The target is a nonstructural protein from unclassified Microviridae.

Target sequence: MSKKVIVTVRDTKAEAYFSPLFVRSKGEAIRSFADEVNNKDNSIIGQHPEDFHLVYLGTFDEGTAQFELADAPVALARGLDLVRSTE

Starting minibinder: SLIALAQLIRRLVRSGRMSFQQARTALIALTDMVERRGEEVAESGDEEAAAEYEETLFDFYDLWGEIMIEAQ

Folding the sequences together gives this model.
Amino acid sequence: MSKKVIVTVRDTKAEAYFSPLFVRSKGEAIRSFADEVNNKDNSIIGQHPEDFHLVYLGTFDEGTAQFELADAPVALARGLDLVRSTE
Amino acid sequence: SLIALAQLIRRLVRSGRMSFQQARTALIALTDMVERRGEEVAESGDEEAAAEYEETLFDFYDLWGEIMIEAQ
Repeated sequence: MSKKVIVTVRDTKAEAYFSPLFVRSKGEAIRSFADEVNNKDNSIIGQHPEDFHLVYLGTFDEGTAQFELADAPVALARGLDLVRSTE
Repeated sequence: SLIALAQLIRRLVRSGRMSFQQARTALIALTDMVERRGEEVAESGDEEAAAEYEETLFDFYDLWGEIMIEAQ
């Protein structure tokens, strides 16, 4: 039995959300978002981390095909929360 | 340890002693430890230390997500 975590990214300037992603865990989502935030050369998120938030929407059960959505989107991390130190 | 500190934050959130904003601030403060350890591991070239770091990082971020959802 596997539940996928549903996340998205909010573009706060556009006031819109990216297409949702289904990932194995919250940790994977945050890890991937942190990597994207720190990719300053090849990612709009990395070029403007202040504009983007990682958001949790709920879960999807791969055994039953049922969604279990949060009452409201939950901001897991702001882009600026995960910017790493640089030279 | 990093995981022990994150687990303390989760306990404080579950007991109602930390708000959403307080939990976020505390987790952000812990990222300095994560970054320092990642740098040490990268400089060492030690594959076993790198594997341990990756497990710790995964556990830390997973706790981060749990904490934010529970504090909401």

All structures and outcomes here come from computation, not experiment.

Problem: If the binder's M68→L were adopted, would it be worth keeping for binding?

Solution: No, predicted binding declines. Both side chains rest against target L76 from helix 3, so the contacts don't explain the drop. Flexible methionine may fit better than branched leucine.

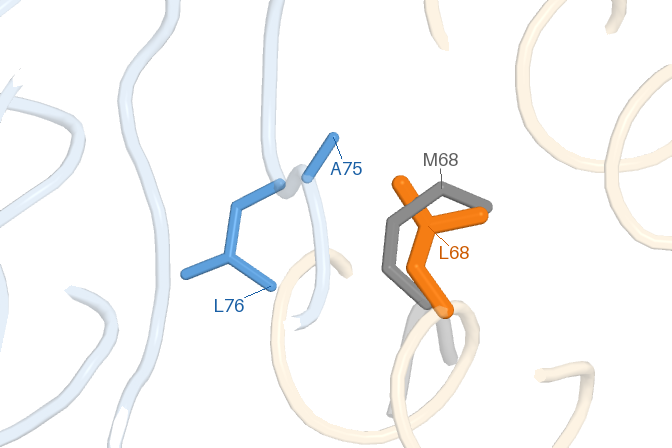
M68→L beside target A75 and L76, with the old side chain gray, the new orange and target residues blue. Only one of the repeated predictions is pictured each time, with dashes for its possible hydrogen bonds; the text follows the consensus of the predictions, so the two can differ.

Problem: Are F20→H, E35→Q, E54→D and I69→F together harmful or helpful?

Solution: Very harmful, the prediction suggests. No reliable binding arrangement emerges. In helix 3 of the baseline, the best design so far, I69 nestles among target K26, Y56 and L76, where phenylalanine might be too bulky. Any of the swaps could be responsible, though.

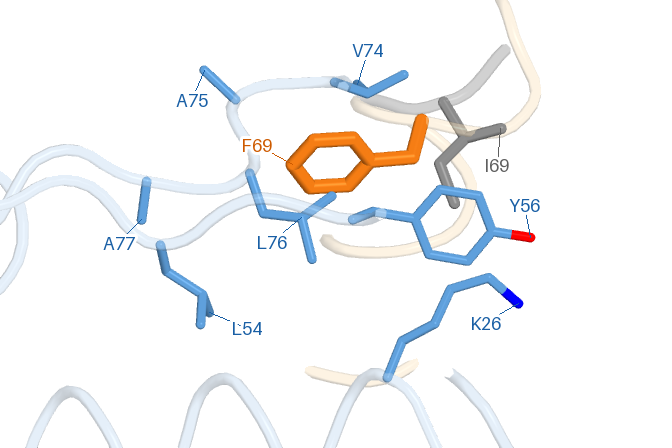
I69→F, overlaid on the earlier design's pose, near target K26, Y56 and L76.

Problem: Does R24→G push affinity up or down?

Solution: Far down, as modelled. The binder's placement becomes uncertain. R24, in helix 2, lies against target R78 despite their like charges. Glycine removes that contact and may also destabilize the helix.

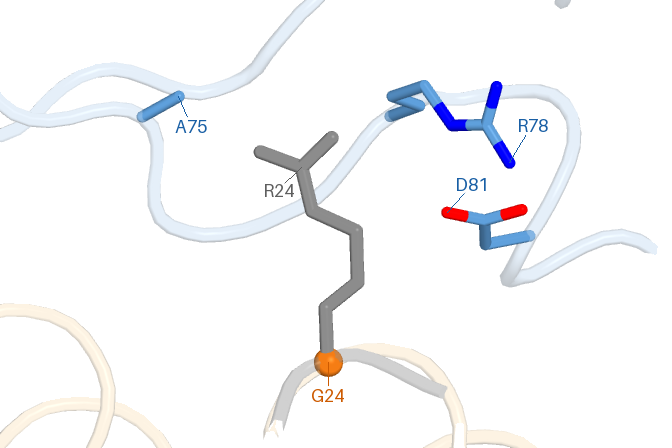
R24→G near target R78 and D81.

Problem: Do F20→V, I28→M, E54→K and Y61→R compromise binding relative to the baseline?

Solution: Yes, severely, by prediction. No dependable complex is found. Before the swaps, E54 forms a salt bridge with target R31, and Y61 covers target G27, I30 and R31. Positive charges at both helix 3 positions could repel that arginine, though neither swap is isolated.

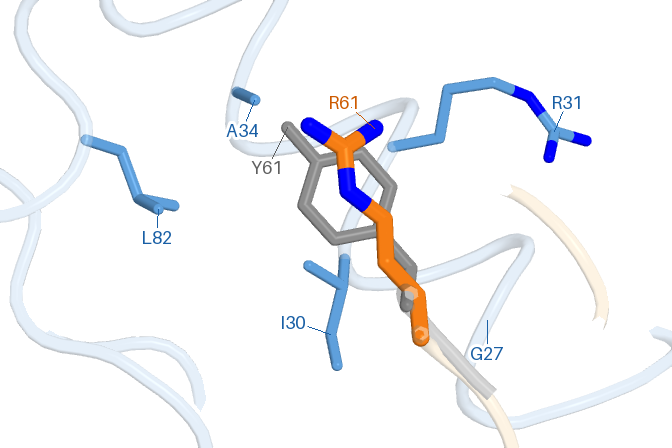
Y61→R near target G27, I30 and R31.

Problem: Predict the consequence of T31→K for target engagement.

Solution: Probably stronger engagement. Threonine only grazes target D81 from helix 2. Lysine lies along target L82 and hydrogen-bonds to the target's V83 backbone, suggesting that its reach and its amine both help. K31 joins the baseline.

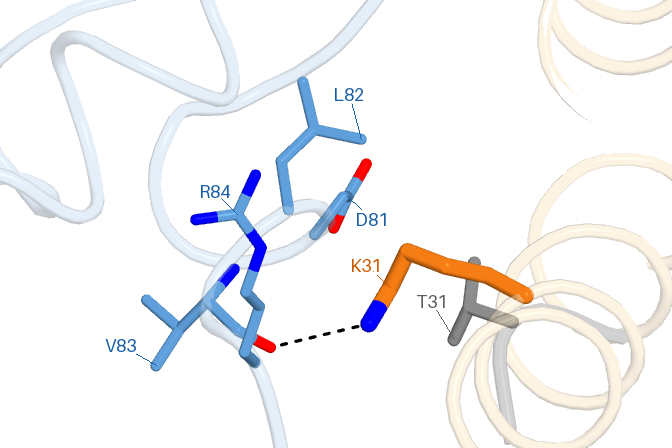
T31→K beside target D81, L82 and V83.

Problem: Gain, loss or no change from R37→Y with E66→D?

Solution: A predicted gain, and both swaps carry forward. Position 37 in helix 2 has no lasting target contact either way. In helix 3, D66 keeps the salt bridge to target K26 but packs less against it, while F58 gains contact with target G27. No clear cause stands out.

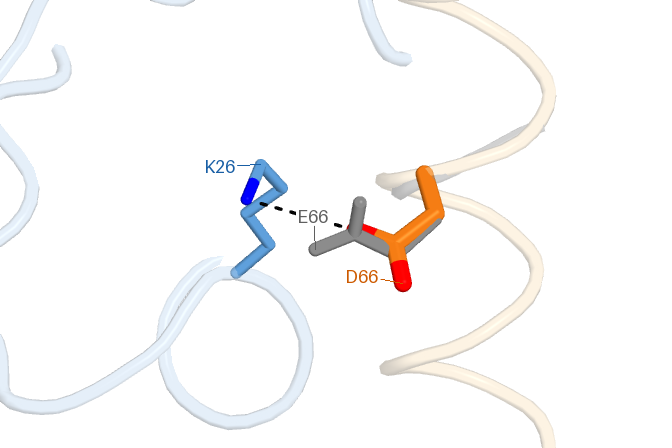
E66→D beside target K26.

Problem: Would A4→N, K31→D, G45→L and D66→E be worth keeping together?

Solution: No, predicted binding falls sharply. Positions 4 (helix 1) and 45 (a loop) stay clear of the interface, and E66 scarcely reaches target K26. D31 loses lysine's bond to the target's V83 backbone and brings negative charge near target D81, making it a plausible culprit.

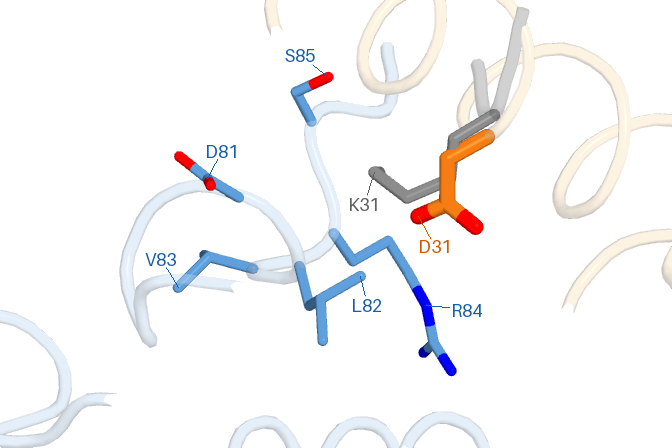
K31→D near target D81, L82 and V83.

Problem: Is M68→P harmful or helpful?

Solution: Very harmful, in the prediction. Contact with target L76 disappears, as do E35's distant contacts with target R84 and S85. Proline cannot donate a backbone hydrogen bond, so it may distort helix 3 and shift the binder.

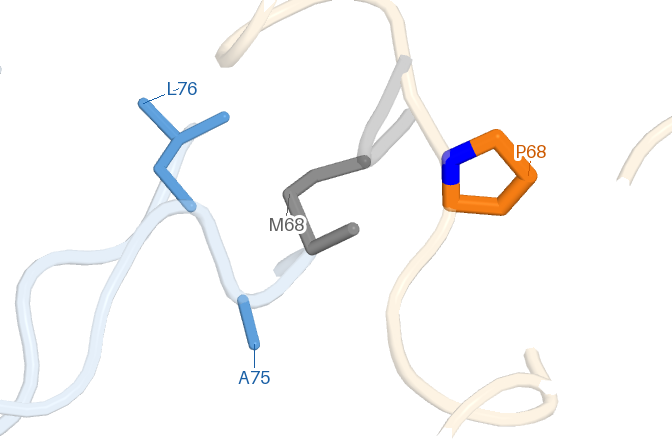
M68→P near target A75 and L76.

Problem: Do E54→W and M68→L move affinity up or down?

Solution: Well down, computationally. W54 touches target R31 but cannot replace the salt bridge, while L68 still meets target L76. M68→L was unfavorable alone, so tryptophan need not account for the whole loss.

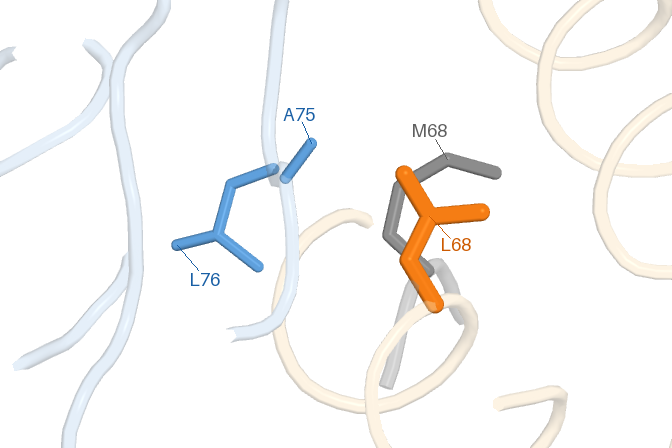
M68→L next to target A75 and L76.

Problem: Do E35→R and D62→L compromise binding?

Solution: Yes, a large loss is predicted. In helix 2, R35 gives up hydrogen bonds to target S85 and brings positive charge beside target R84. In helix 3, leucine cannot reproduce D62's bond to the target's G27 backbone. Either change could matter.

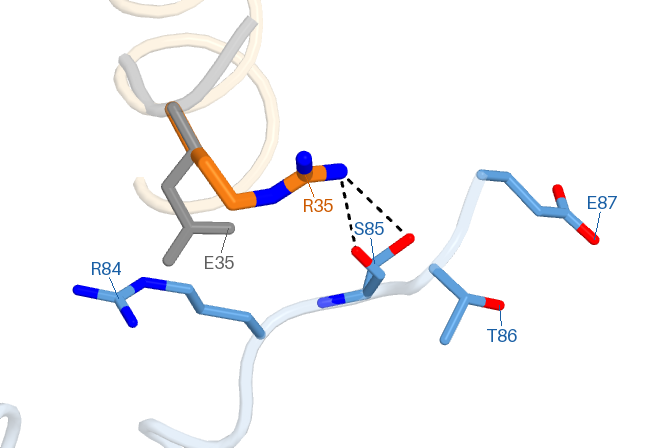
E35→R near target R84 and S85.

Problem: Predict how E35→R, E54→D, L57→V and Q72→S affect engagement.

Solution: Probably weaker engagement. D54 keeps the salt bridge to target R31, and V57 in helix 3 still touches that arginine. R35 again loses the bonds to target S85, and S72, at the binder's tip, trades a bond to the target's A75 backbone for contact with target V74. These polar losses may contribute.

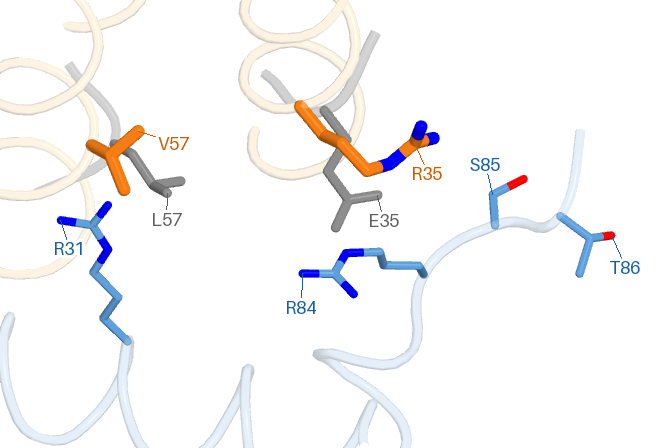
E35→R and L57→V with target R31, R84 and S85.

Problem: Gain, loss or no change from E39→R, F58→D, D66→E and I69→V?

Solution: A computed gain, and all four enter the baseline. In helix 2, R39 leaves target T86 for the target's S85 backbone and E87. D58 exchanges packing against target G27 and E28 for a salt bridge to target R31. E66 still pairs with target K26, while V69 keeps only its contact with that lysine. Better charge matching may help, but no swap is isolated.

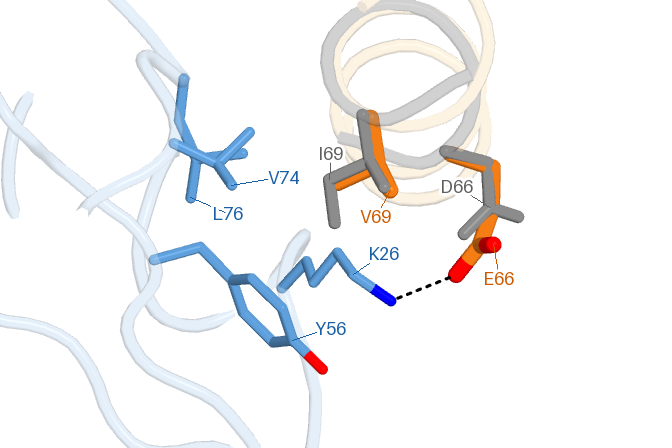
I69→V and D66→E near target K26, Y56 and L76.

Problem: If E35→L were adopted, would it be worth keeping?

Solution: Not especially; predicted binding barely changes, and the baseline stays. Leucine only brushes target R84 and drops the bond to the target's S85 backbone. That bond seems dispensable here, so its loss is a weak explanation for the earlier declines.

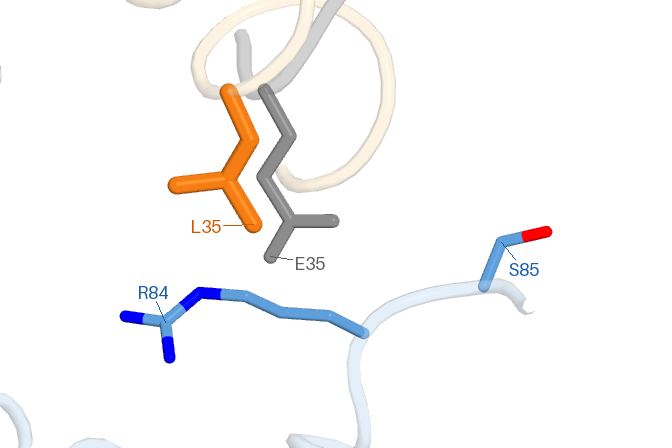
E35→L beside target R84 and S85.

Problem: Is F20→Y with V69→K harmful or helpful?

Solution: Very harmful, as modelled. Position 20 in helix 2 skims target A75 with either ring. K69 adds contact with target Y56 and V74, but may pay for placing a positive charge among hydrophobic groups and beside target K26.

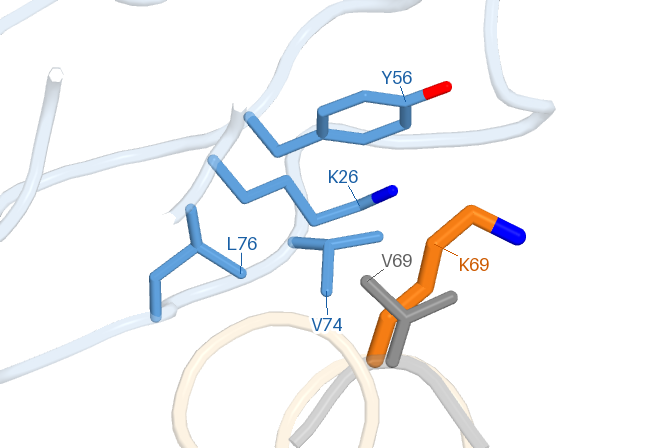
V69→K among target K26, Y56 and V74.

Problem: Do F20→Y and Y61→F push affinity up or down?

Solution: Neither direction, by prediction, so neither is kept. F61 preserves the contacts with target G27, I30 and R31, suggesting the ring matters more than the hydroxyl. Y20 bonds to the target's A75 backbone as Q72 lets go. Its tolerance here points to K69 as the previous trial's liability.

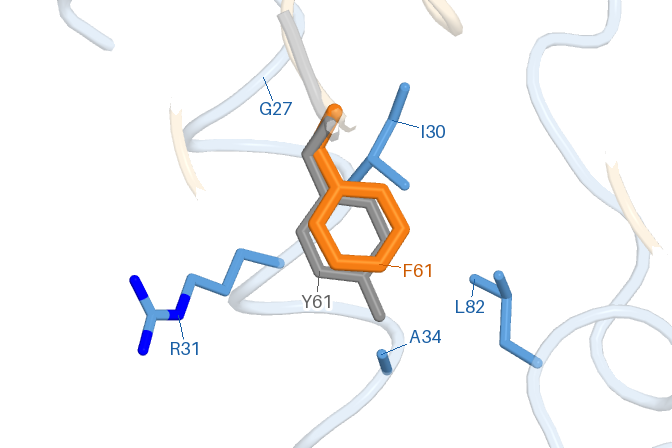
Y61→F against target G27, I30 and R31.

Problem: Do R24→Q and R39→W compromise binding?

Solution: Yes, predicted binding weakens. Q24 hydrogen-bonds to target R78 but lacks the salt bridge that R24 now makes with target D81. W39 rests against target T86 and E87 without bonding to the target's S85 backbone. Positive charge may suit these positions, each near a target acid.

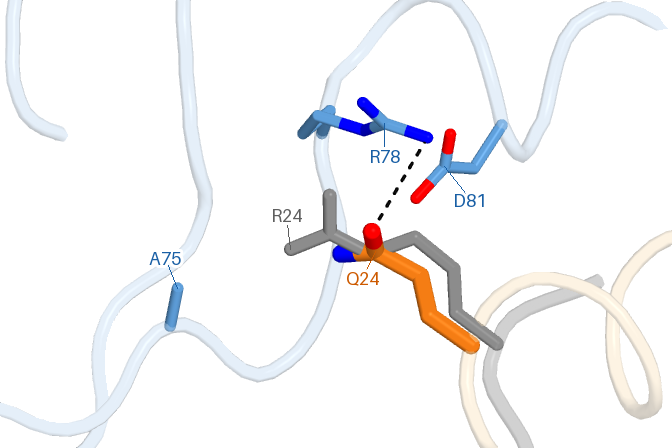
R24→Q near target R78 and D81.

Problem: Predict the effect of F20→R, K31→L, E54→D and W64→Y on engagement.

Solution: Probably much weaker engagement. R20 bonds to the target's A75 backbone and D54 still pairs with target R31, but L31 loses the bond to target V83. In helix 3, W64 spans target I30, D81 and L82 and bonds to the target's L76 backbone, whereas tyrosine reaches only I30. The losses at 31 and 64 are the likeliest causes.

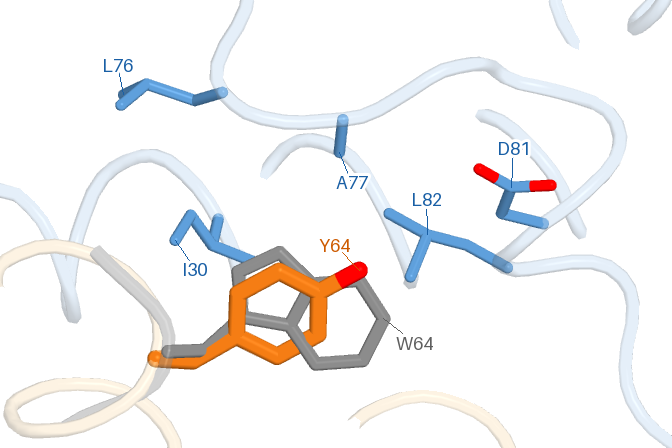
W64→Y near target I30, L76 and L82.

Problem: Gain, loss or no change from L57→K with D58→L?

Solution: Essentially no predicted change, so the baseline stands. K57 still lies along target R31, though near the like charge of target R84. L58 settles against target G27 and E28. Positions 54 and 58 lose their salt bridges to target R31, perhaps offset by the new packing and a bridge from E35 to target R84.

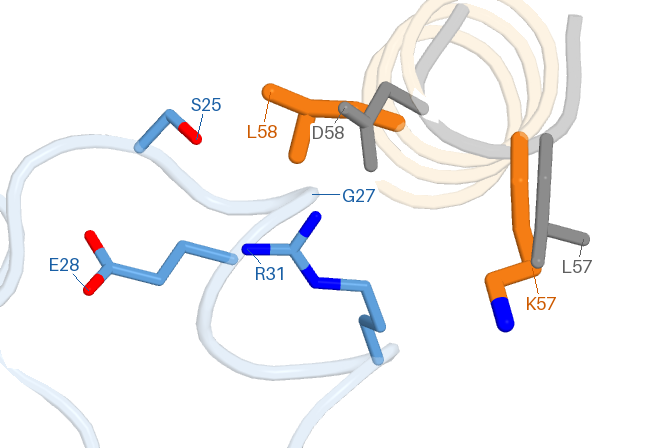
D58→L and L57→K near target G27, E28 and R31.

Problem: Would F20→E, E35→D, R39→E and D58→S be worth keeping?

Solution: No, predicted binding declines. E20 and S58 make no lasting target contact, and D35 hardly reaches target R84. E39 bonds to target T86 but gives up target S85 and E87. Thinner contact overall may explain the loss.

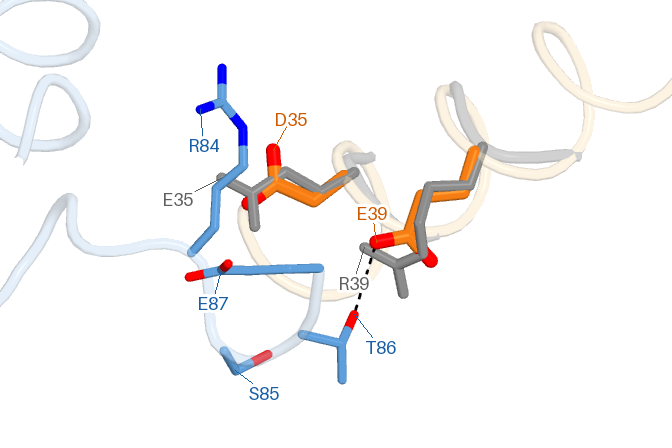
R39→E and E35→D along target R84, S85, T86 and E87.

The best design carries T31→K, R37→Y, E39→R, F58→D and I69→V, and is predicted to bind far better than the start: SLIALAQLIRRLVRSGRMSFQQARTALIALKDMVERYGREVAESGDEEAAAEYEETLDDFYDLWGEIMVEAQ

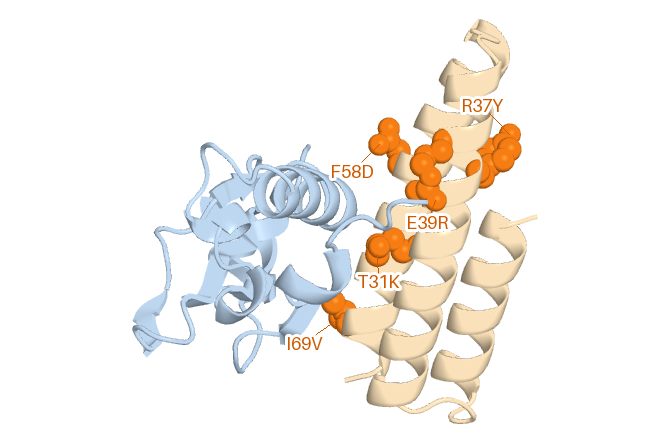
The final complex, target pale blue and binder pale orange, with side chains that differ from the start as orange spheres.

The predictions favor a hydrophobic face on binder helix 3: an aromatic ring at 61 over target G27, I30 and R31, tryptophan at 64 against target I30 and L82, methionine at 68 against target L76, and a compact nonpolar residue at 69. Beside these, acids at binder 54 and 58 suit target R31, though those bridges appear replaceable, and an acid at 66 suits target K26.

On binder helix 2, they favor long, positive side chains: R24 near target D81, K31 reaching the target's V83 backbone, and R39 near target S85 and E87. Only K31's benefit is shown alone. Binder position 35 tolerates leucine, and 20 appears to accept tyrosine.

They disfavor glycine at binder 24 and leucine or proline at 68. On the weaker evidence of combined swaps, they also disfavor positive charge at 35, 54, 61 or 69, aspartate or leucine at 31, leucine at 62, and a smaller ring at 64.